The target is a bacterial CoA-binding domain-containing protein.

Target sequence: MPDNPSLDLLTVLDTADTIAVVGCSATPTRTSHKIARYLQDRGYRIVPVNPNYDEVLGEPCYPDLPSLPAAVNLDIVDIFRAPEHTADMVRSTIERVEQTDEHPVIWTQLGVSTTEAKAQAEEAGLPYVRNRCIKIEYDRLLA

Starting minibinder: QYLSEEELESFRARAEESVAYLKELLEGNEEESREVLVDHFSMNLPDFSEEEILEAFNEFFNQ

Predicted complex (target, then binder):
């Protein structure tokens, strides 16, 4: 595995319950929506994060990661944003975990990762998945 | 909406990595690979149409 050889994606996906989908669109033809639905259909709790919507896929949608209720325990933060925003999303995750008992995996979709975002996640001790499609990995590892 | 040479090179590097990943995992299914790439990269390049993005990927699939 290119960026964290000790990180076992099968274990990450098999043990996760709650996935924040950052940049989750309400538009059914968008990749972030299709993948969020795919994960929901597989039994994950999806927490959509997008300032443009109040609800996605029947779930409350929050404008950013700090606004999520403290009772939500994130296992994966799945990022579908343009790469210039990825470091900000990692910083928001770090800010949240400083106030919670969460230890989420930062998951960057294809073309999303940046050197800055990866370095920040690693400095904070958060596991980091670089540029992988979570649906394809689920299909490969668990389907 | 026209990419600079530097932007094109950056896009190609990210696209090349993603194409290699998908070729391995989708067993060379080019149609599915193109769909996944266009879906993902259209979010990253809002100034470009899906057709323009697909054209940029053709180099990788024709090799």
């Amino acid at each position: 595995m290119p960026d964290n050889p000790s990180l076992d994606l099968l274990t990450v996906l098999d043990t996760a319950d709650t996935i924040a989908v950052v940049g989750c669109s309400a538009t059914p033809t968008r990749t972030s929506h299709k993948i969020a639905r795919y994960l929901q259909d597989r039994g994950y709790r999806i927490v959509p994060v997008n300032p443009n919507y109040d609800e996605v896929l029947g779930e409350p949608c929050y404008p950013d990661l700090p606004s999520l209720p403290a009772a939500v325990n994130l296992d994966i933060v799945d990022i579908f944003r343009a790469p210039e925003h990825t470091a900000d999303m990692v910083r928001s995750t770090i800010e949240r975990v400083e106030q919670t008992d969460e230890h989420p995996v930062i998951w960057t979709q294809l073309g999303v990762s940046t050197t800055e975002a990866k370095a920040q996640a690693e400095e904070a001790g958060l596991p980091y998945v670089r540029n992988r499609c979570i649906k394809i990995e689920y299909d490969r590892l668990l389907a | 909406q026209y990419l600079s040479e530097e932007e094109l090179e950056s896009f190609r590097a990210r696209a090349e990595e993603s194409v290699a990943y998908l070729k391995e995992l989708l067993e060379g299914n080019e149609e599915e690979s193109r769909e996944v790439l266009v879906d993902h990269f259209s979010m990253n390049l809002p100034d470009f149409s899906e057709e323009e993005i697909l054209e940029a990927f053709n180099e990788f699939f024709n090799q």

All structures and outcomes here are computed by a predictive model, not measured.

The first candidate carries p.Tyr21Trp/p.Met43Tyr, which is predicted to impair binding. In the starting binder, Tyr21 on helix 1 lies against target Leu110, Arg132 and Glu137 and hydrogen-bonds to Glu137 and the Cys133 backbone. Binder Met43, on helix 2, rests on target Phe80. The variant cannot be placed reliably, so this pair alone doesn't show which larger ring is at fault.

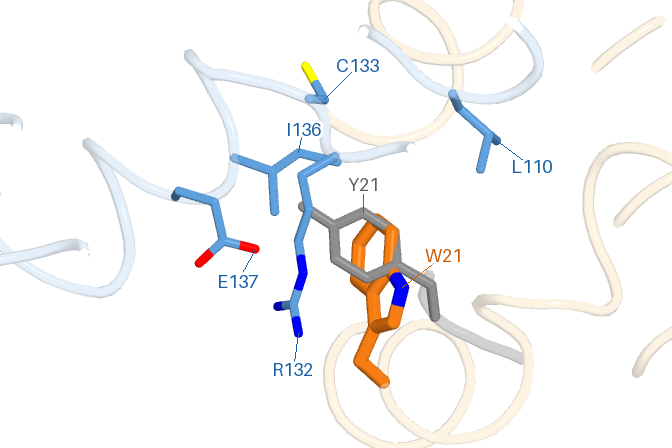
Binder p.Tyr21Trp, old side chain gray and new orange, with target Leu110, Arg132, Cys133 and Glu137 in blue. These views use one predicted model apiece and draw its polar contacts as dashes; only those that persist from model to model count as bonds in the text.

By the model's reckoning, p.Leu25Glu binds about as well as the start. Binder Leu25 touches target Ile136 and Arg140. Glutamate keeps the Ile136 contact and forms a salt bridge with Arg140, but sits near the target's negative Glu137, so attraction and repulsion may cancel.

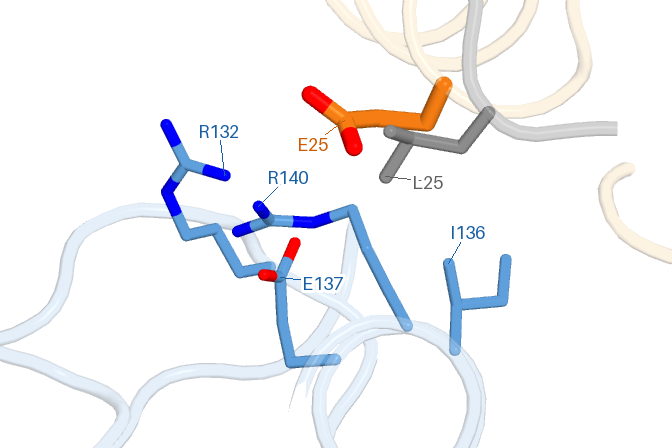
Binder p.Leu25Glu beside target Ile136, Glu137 and Arg140.

With p.Tyr21Trp alone, the modelled complex is likely looser than the starting one. No dependable pose emerges, but tryptophan is bulkier and lacks tyrosine's hydroxyl, so it plausibly cannot reproduce the hydrogen bonds to target Cys133 and Glu137.

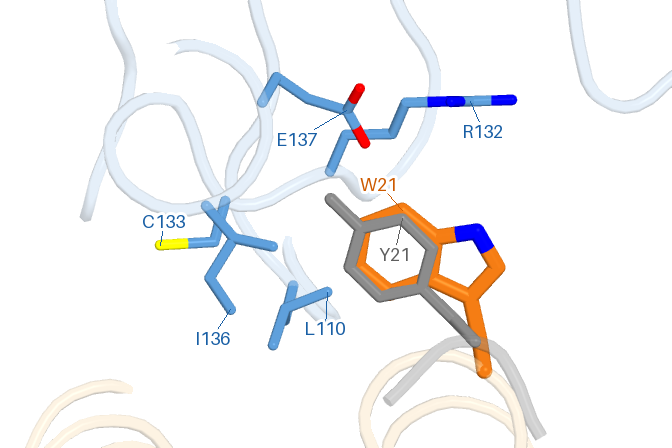
Binder p.Tyr21Trp among target Leu110, Cys133 and Glu137.

Next is p.Arg14Tyr, and predicted binding is diminished. Binder Arg14 lies along target Pro83 and Gly111. A rigid ring may suit these loops less than a flexible chain does, though the variant's placement is too uncertain to confirm that.

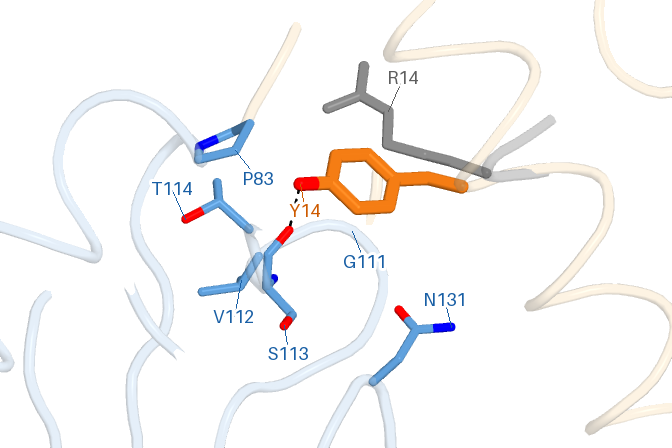
Binder p.Arg14Tyr near target Pro83, Gly111 and Ser113.

Introduce p.Glu17Arg/p.Leu26Phe and you get a decline in predicted binding. Binder Glu17 pairs with target Arg130, while binder Leu26 has no stable contact. Putting a positive charge opposite that arginine is the natural suspect, but the substitutions aren't separated and there is no trustworthy pose.

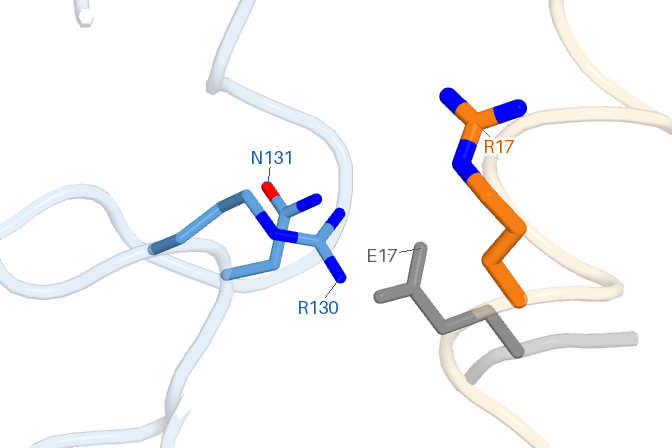
Binder p.Glu17Arg with target Arg130 and Asn131.

In silico, the affinity of p.Ser18Asn/p.Met43Ile declines relative to the start. Binder Ser18 only grazes target Leu110 and Gly111, and binder Met43 leans on target Phe80. The new arrangement is unresolved, so the contacts don't explain the loss.

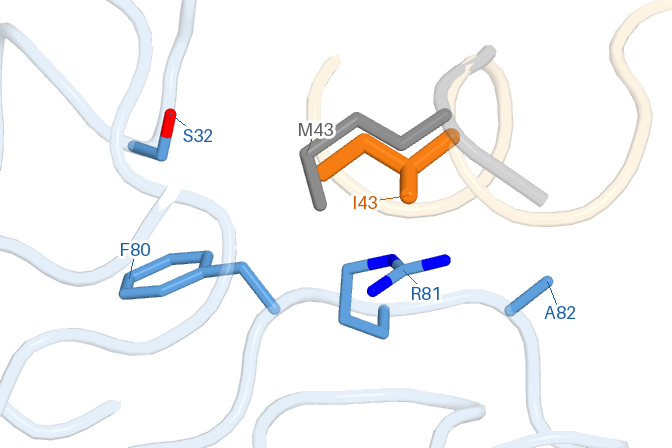
Binder p.Met43Ile near target Ser32 and Phe80.

When introduced into the starting binder, p.Leu25Val improves predicted binding. Valine touches the same target residues as leucine, Ile136 and Arg140. The gains are elsewhere: binder Glu17 and Ser18 engage target Asn131, and binder Phe41 reaches target Leu110. Perhaps the shorter side chain lets the helices settle differently. This becomes the best design so far.

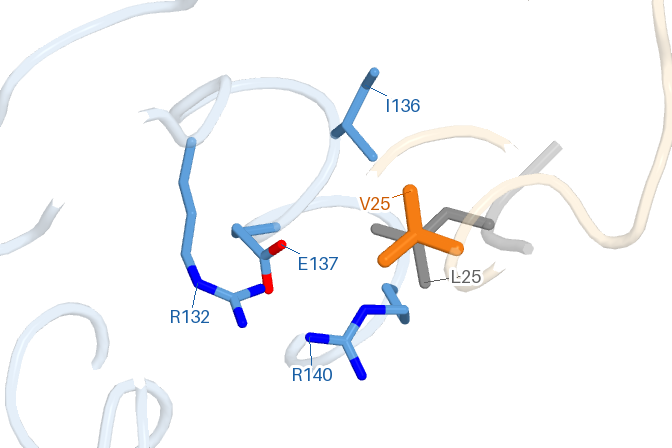
Binder p.Leu25Val beside target Ile136 and Arg140.

The model rates p.Tyr21Phe a far weaker binder than the Val25 design. Only the hydroxyl is removed, which suggests that the hydrogen bonds to target Glu137 and the Cys133 backbone matter greatly, although the variant has no reliable pose of its own.

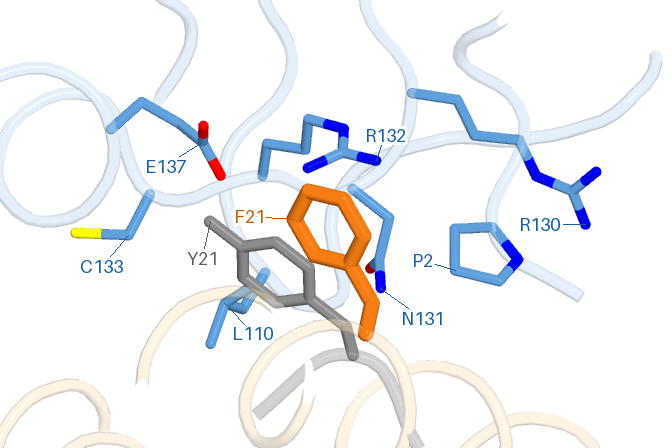
Binder p.Tyr21Phe laid onto the earlier design's pose, with target Leu110, Arg132, Cys133 and Glu137.

The complex with p.Leu22Phe/p.Asp39Asn is expected to be much looser than with the best design so far. Binder Leu22 contacts target Leu110, and binder Asp39 forms a salt bridge with target Lys34. Crowding at the first site or lost charge at the second could be responsible, and there is no credible structure to decide.

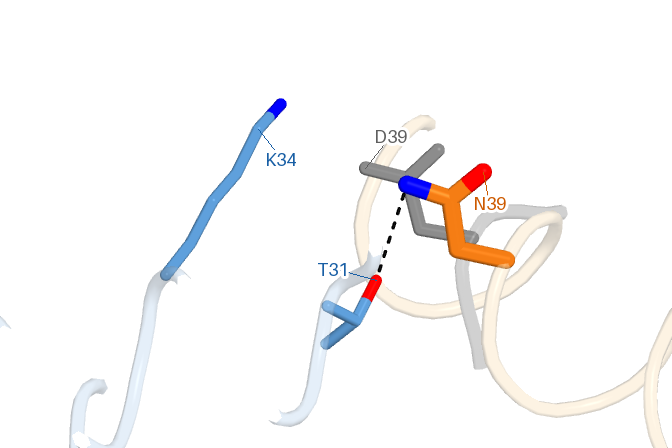
Binder p.Asp39Asn with target Thr31 and Lys34.

For p.Arg14Leu, predicted binding is preserved. Leucine still touches target Gly111 but gives up arginine's hydrogen bond to that backbone and its contact with target Pro83. Those interactions look dispensable, but with nothing gained, Arg14 stays.

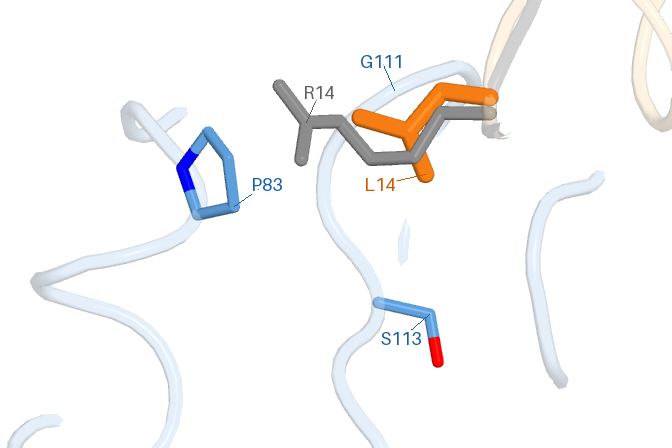
Binder p.Arg14Leu near target Pro83, Gly111 and Ser113.

Put in p.Asn44Asp and you see no real shift in computed binding. Binder Asn44 hydrogen-bonds to the backbone of target Leu110, whereas aspartate merely brushes target Ala82 and Pro83. The bond from binder Ser18 to target Asn131 also goes, so neither bond seems essential. The substitution is not kept.

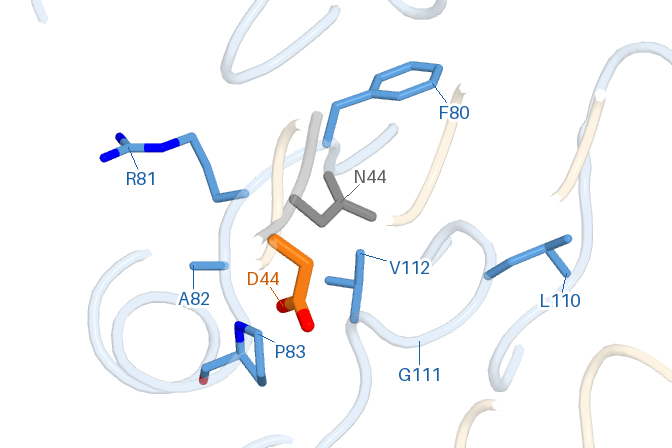
Binder p.Asn44Asp among target Ala82, Pro83 and Leu110.

The computed affinity of p.Tyr2Asn/p.Asn44Val improves over the best design so far. Binder position 2 makes no lasting contact either way, while Val44 trades the backbone hydrogen bond for packing against target Pro83 and Gly111. Binder Glu17 replaces Ser18 in hydrogen-bonding to target Asn131, and binder Phe41 leaves target Leu110. Valine's nonpolar contact is the likelier cause, though it isn't tested alone. Both substitutions carry forward.

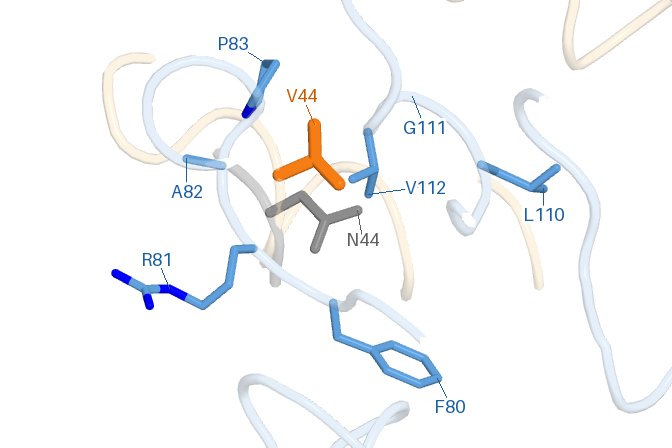
Binder p.Asn44Val among target Pro83, Leu110 and Gly111.

In this updated binder, p.Val25Ala has essentially no predicted effect. Alanine keeps the contact with target Arg140 and loses the one with Ile136, so bulk here appears unnecessary. Val25 remains.

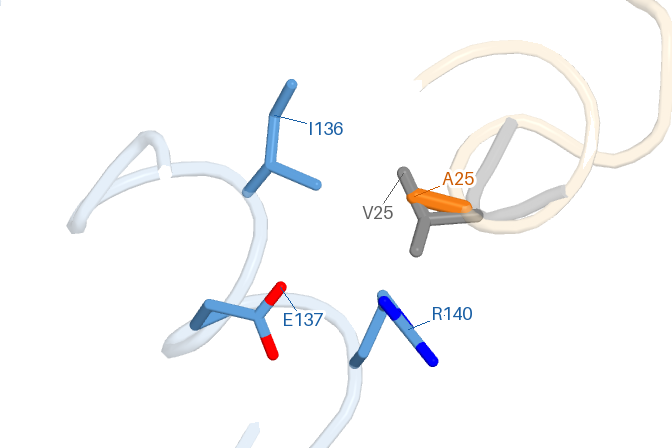
Binder p.Val25Ala beside target Ile136 and Arg140.

By the model's estimate, p.Val44Phe is about as good a binder as the best design so far. The ring adds target Ala82 and Val112 to valine's contacts, while binder Glu17 loses its hydrogen bond to target Asn131. There is apparently room for a larger group but no net benefit, and Val44 stays.

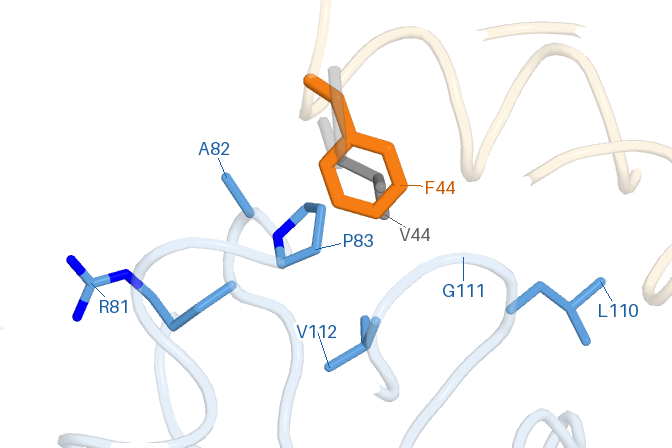
Binder p.Val44Phe among target Ala82, Pro83, Gly111 and Val112.

With p.Val44Ala, the modelled complex is likely looser. Alanine no longer holds contact with target Pro83 or Gly111. Since phenylalanine is tolerated, a nonpolar residue here seems to need at least valine's reach.

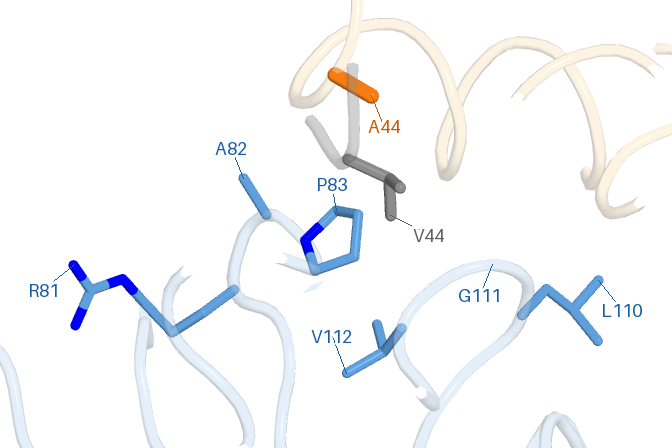
Binder p.Val44Ala near target Pro83 and Gly111.

For p.Tyr21Phe/p.Asp39Glu, predicted binding is sharply diminished. Binder Phe21 retains only target Arg132, losing both hydrogen bonds. Binder Glu39 keeps the salt bridge to target Lys34 but not the Thr31 contact, and binder Val25 and Leu26 lose target Arg140 and Ile136, respectively. Given the earlier result for p.Tyr21Phe alone, the missing hydroxyl is probably the main cause.

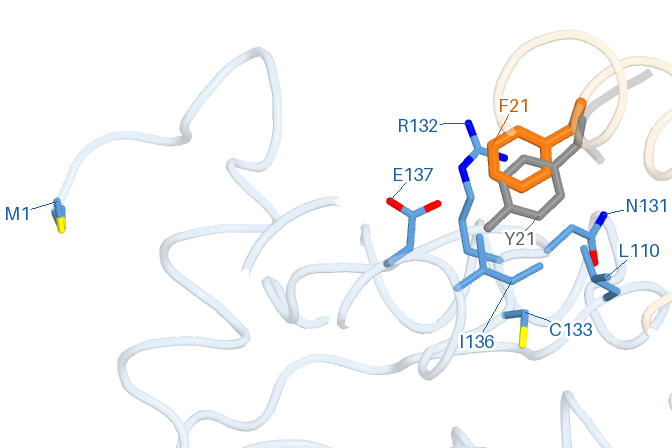
Binder p.Tyr21Phe with target Leu110, Arg132, Cys133 and Glu137.

Introduce p.Glu17Asp/p.His40Thr and you get a steep drop in predicted binding. Binder Asp17 still pairs with target Arg130 but loses the hydrogen bond to Asn131. Binder His40 nestles among target Thr31, Gln109, Leu110 and Cys133, hydrogen-bonding to Gln109, whereas threonine reaches only Leu110. Binder Val44 also loses target Gly111. Vacating the histidine's niche looks costly, though either shortening could contribute.

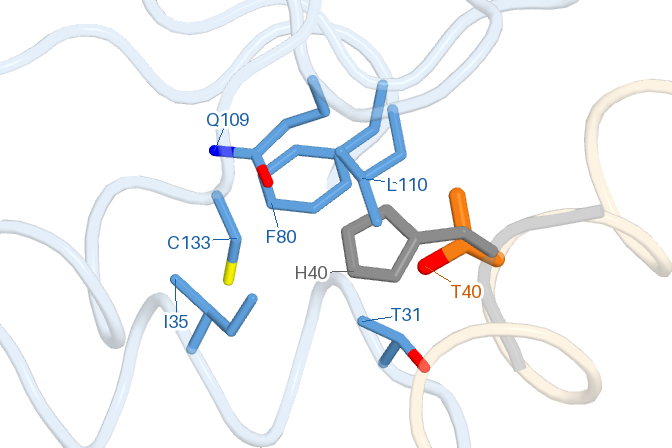
Binder p.His40Thr among target Thr31, Gln109, Leu110 and Cys133.

In silico, the affinity of p.Met43Glu improves greatly over the best design so far. Methionine simply rests against target Thr31, Ser32 and Phe80. Glutamate still touches the latter two, forms a salt bridge with target Arg30, and hydrogen-bonds to the Ser32 side chain and the backbones of Thr31 and Ser32. This looks like a carboxylate site at the start of a target helix, where backbone NH groups are free to donate. Binder His40 and Val44 gain contact with target Phe80, and binder Phe41 with target Leu110. Binder Asp39 loses its bridge to target Lys34, and Val44 its contact with target Gly111. The substitution is kept.

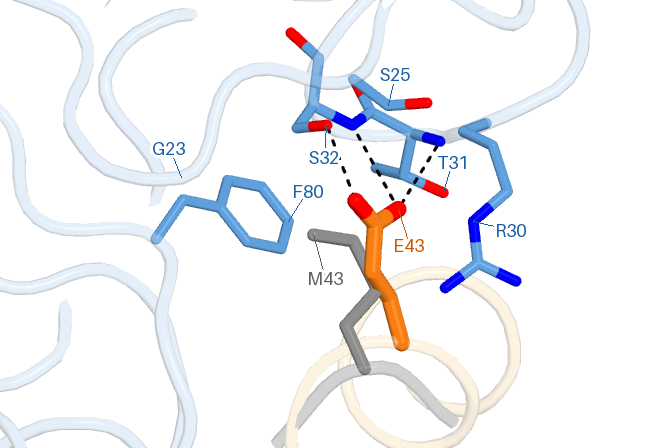
Binder p.Met43Glu with target Arg30, Thr31, Ser32 and Phe80.

Added to the Glu43 design, p.Arg14Gln leaves predicted binding about the same. Like arginine, glutamine hydrogen-bonds to the backbones of target Gly111 and Ser113. It loses target Pro83 and gains a bond to Asn131. The positive charge seems unnecessary, but the substitution is not adopted.

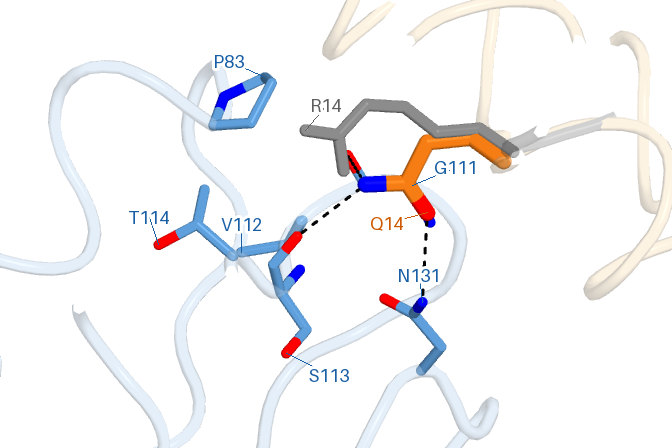
Binder p.Arg14Gln near target Gly111, Ser113 and Asn131.

The best design overall carries p.Tyr2Asn/p.Leu25Val/p.Met43Glu/p.Asn44Val and is predicted to bind far better than the start, with a confidently modelled interface.

Final sequence: QNLSEEELESFRARAEESVAYLKEVLEGNEEESREVLVDHFSEVLPDFSEEEILEAFNEFFNQ

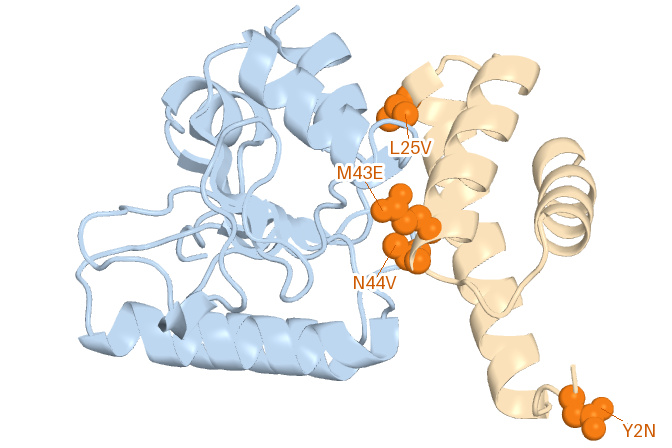
The final complex, target pale blue and binder pale orange, with side chains that differ from the start as orange spheres.

For this target, the predictions favor well-placed polar groups around a nonpolar patch formed by its Phe80, Leu110 and Ile136. The clearest preferences are tyrosine at binder position 21, bonding to target Cys133 and Glu137, and glutamate at 43, meeting target Arg30, Thr31 and Ser32. Binder His40 against target Gln109 and binder Glu17 against target Arg130 also look worth keeping, as does binder Leu22 on target Leu110, though that evidence comes from paired substitutions.

At binder position 44, the predictions favor a nonpolar side chain of at least valine's size, and at 25 a small one such as valine or alanine. Position 14 accepts arginine, leucine or glutamine. They argue against tyrosine at 14, alanine at 44, tryptophan at 21 and, most strongly among single substitutions, removing the Tyr21 hydroxyl.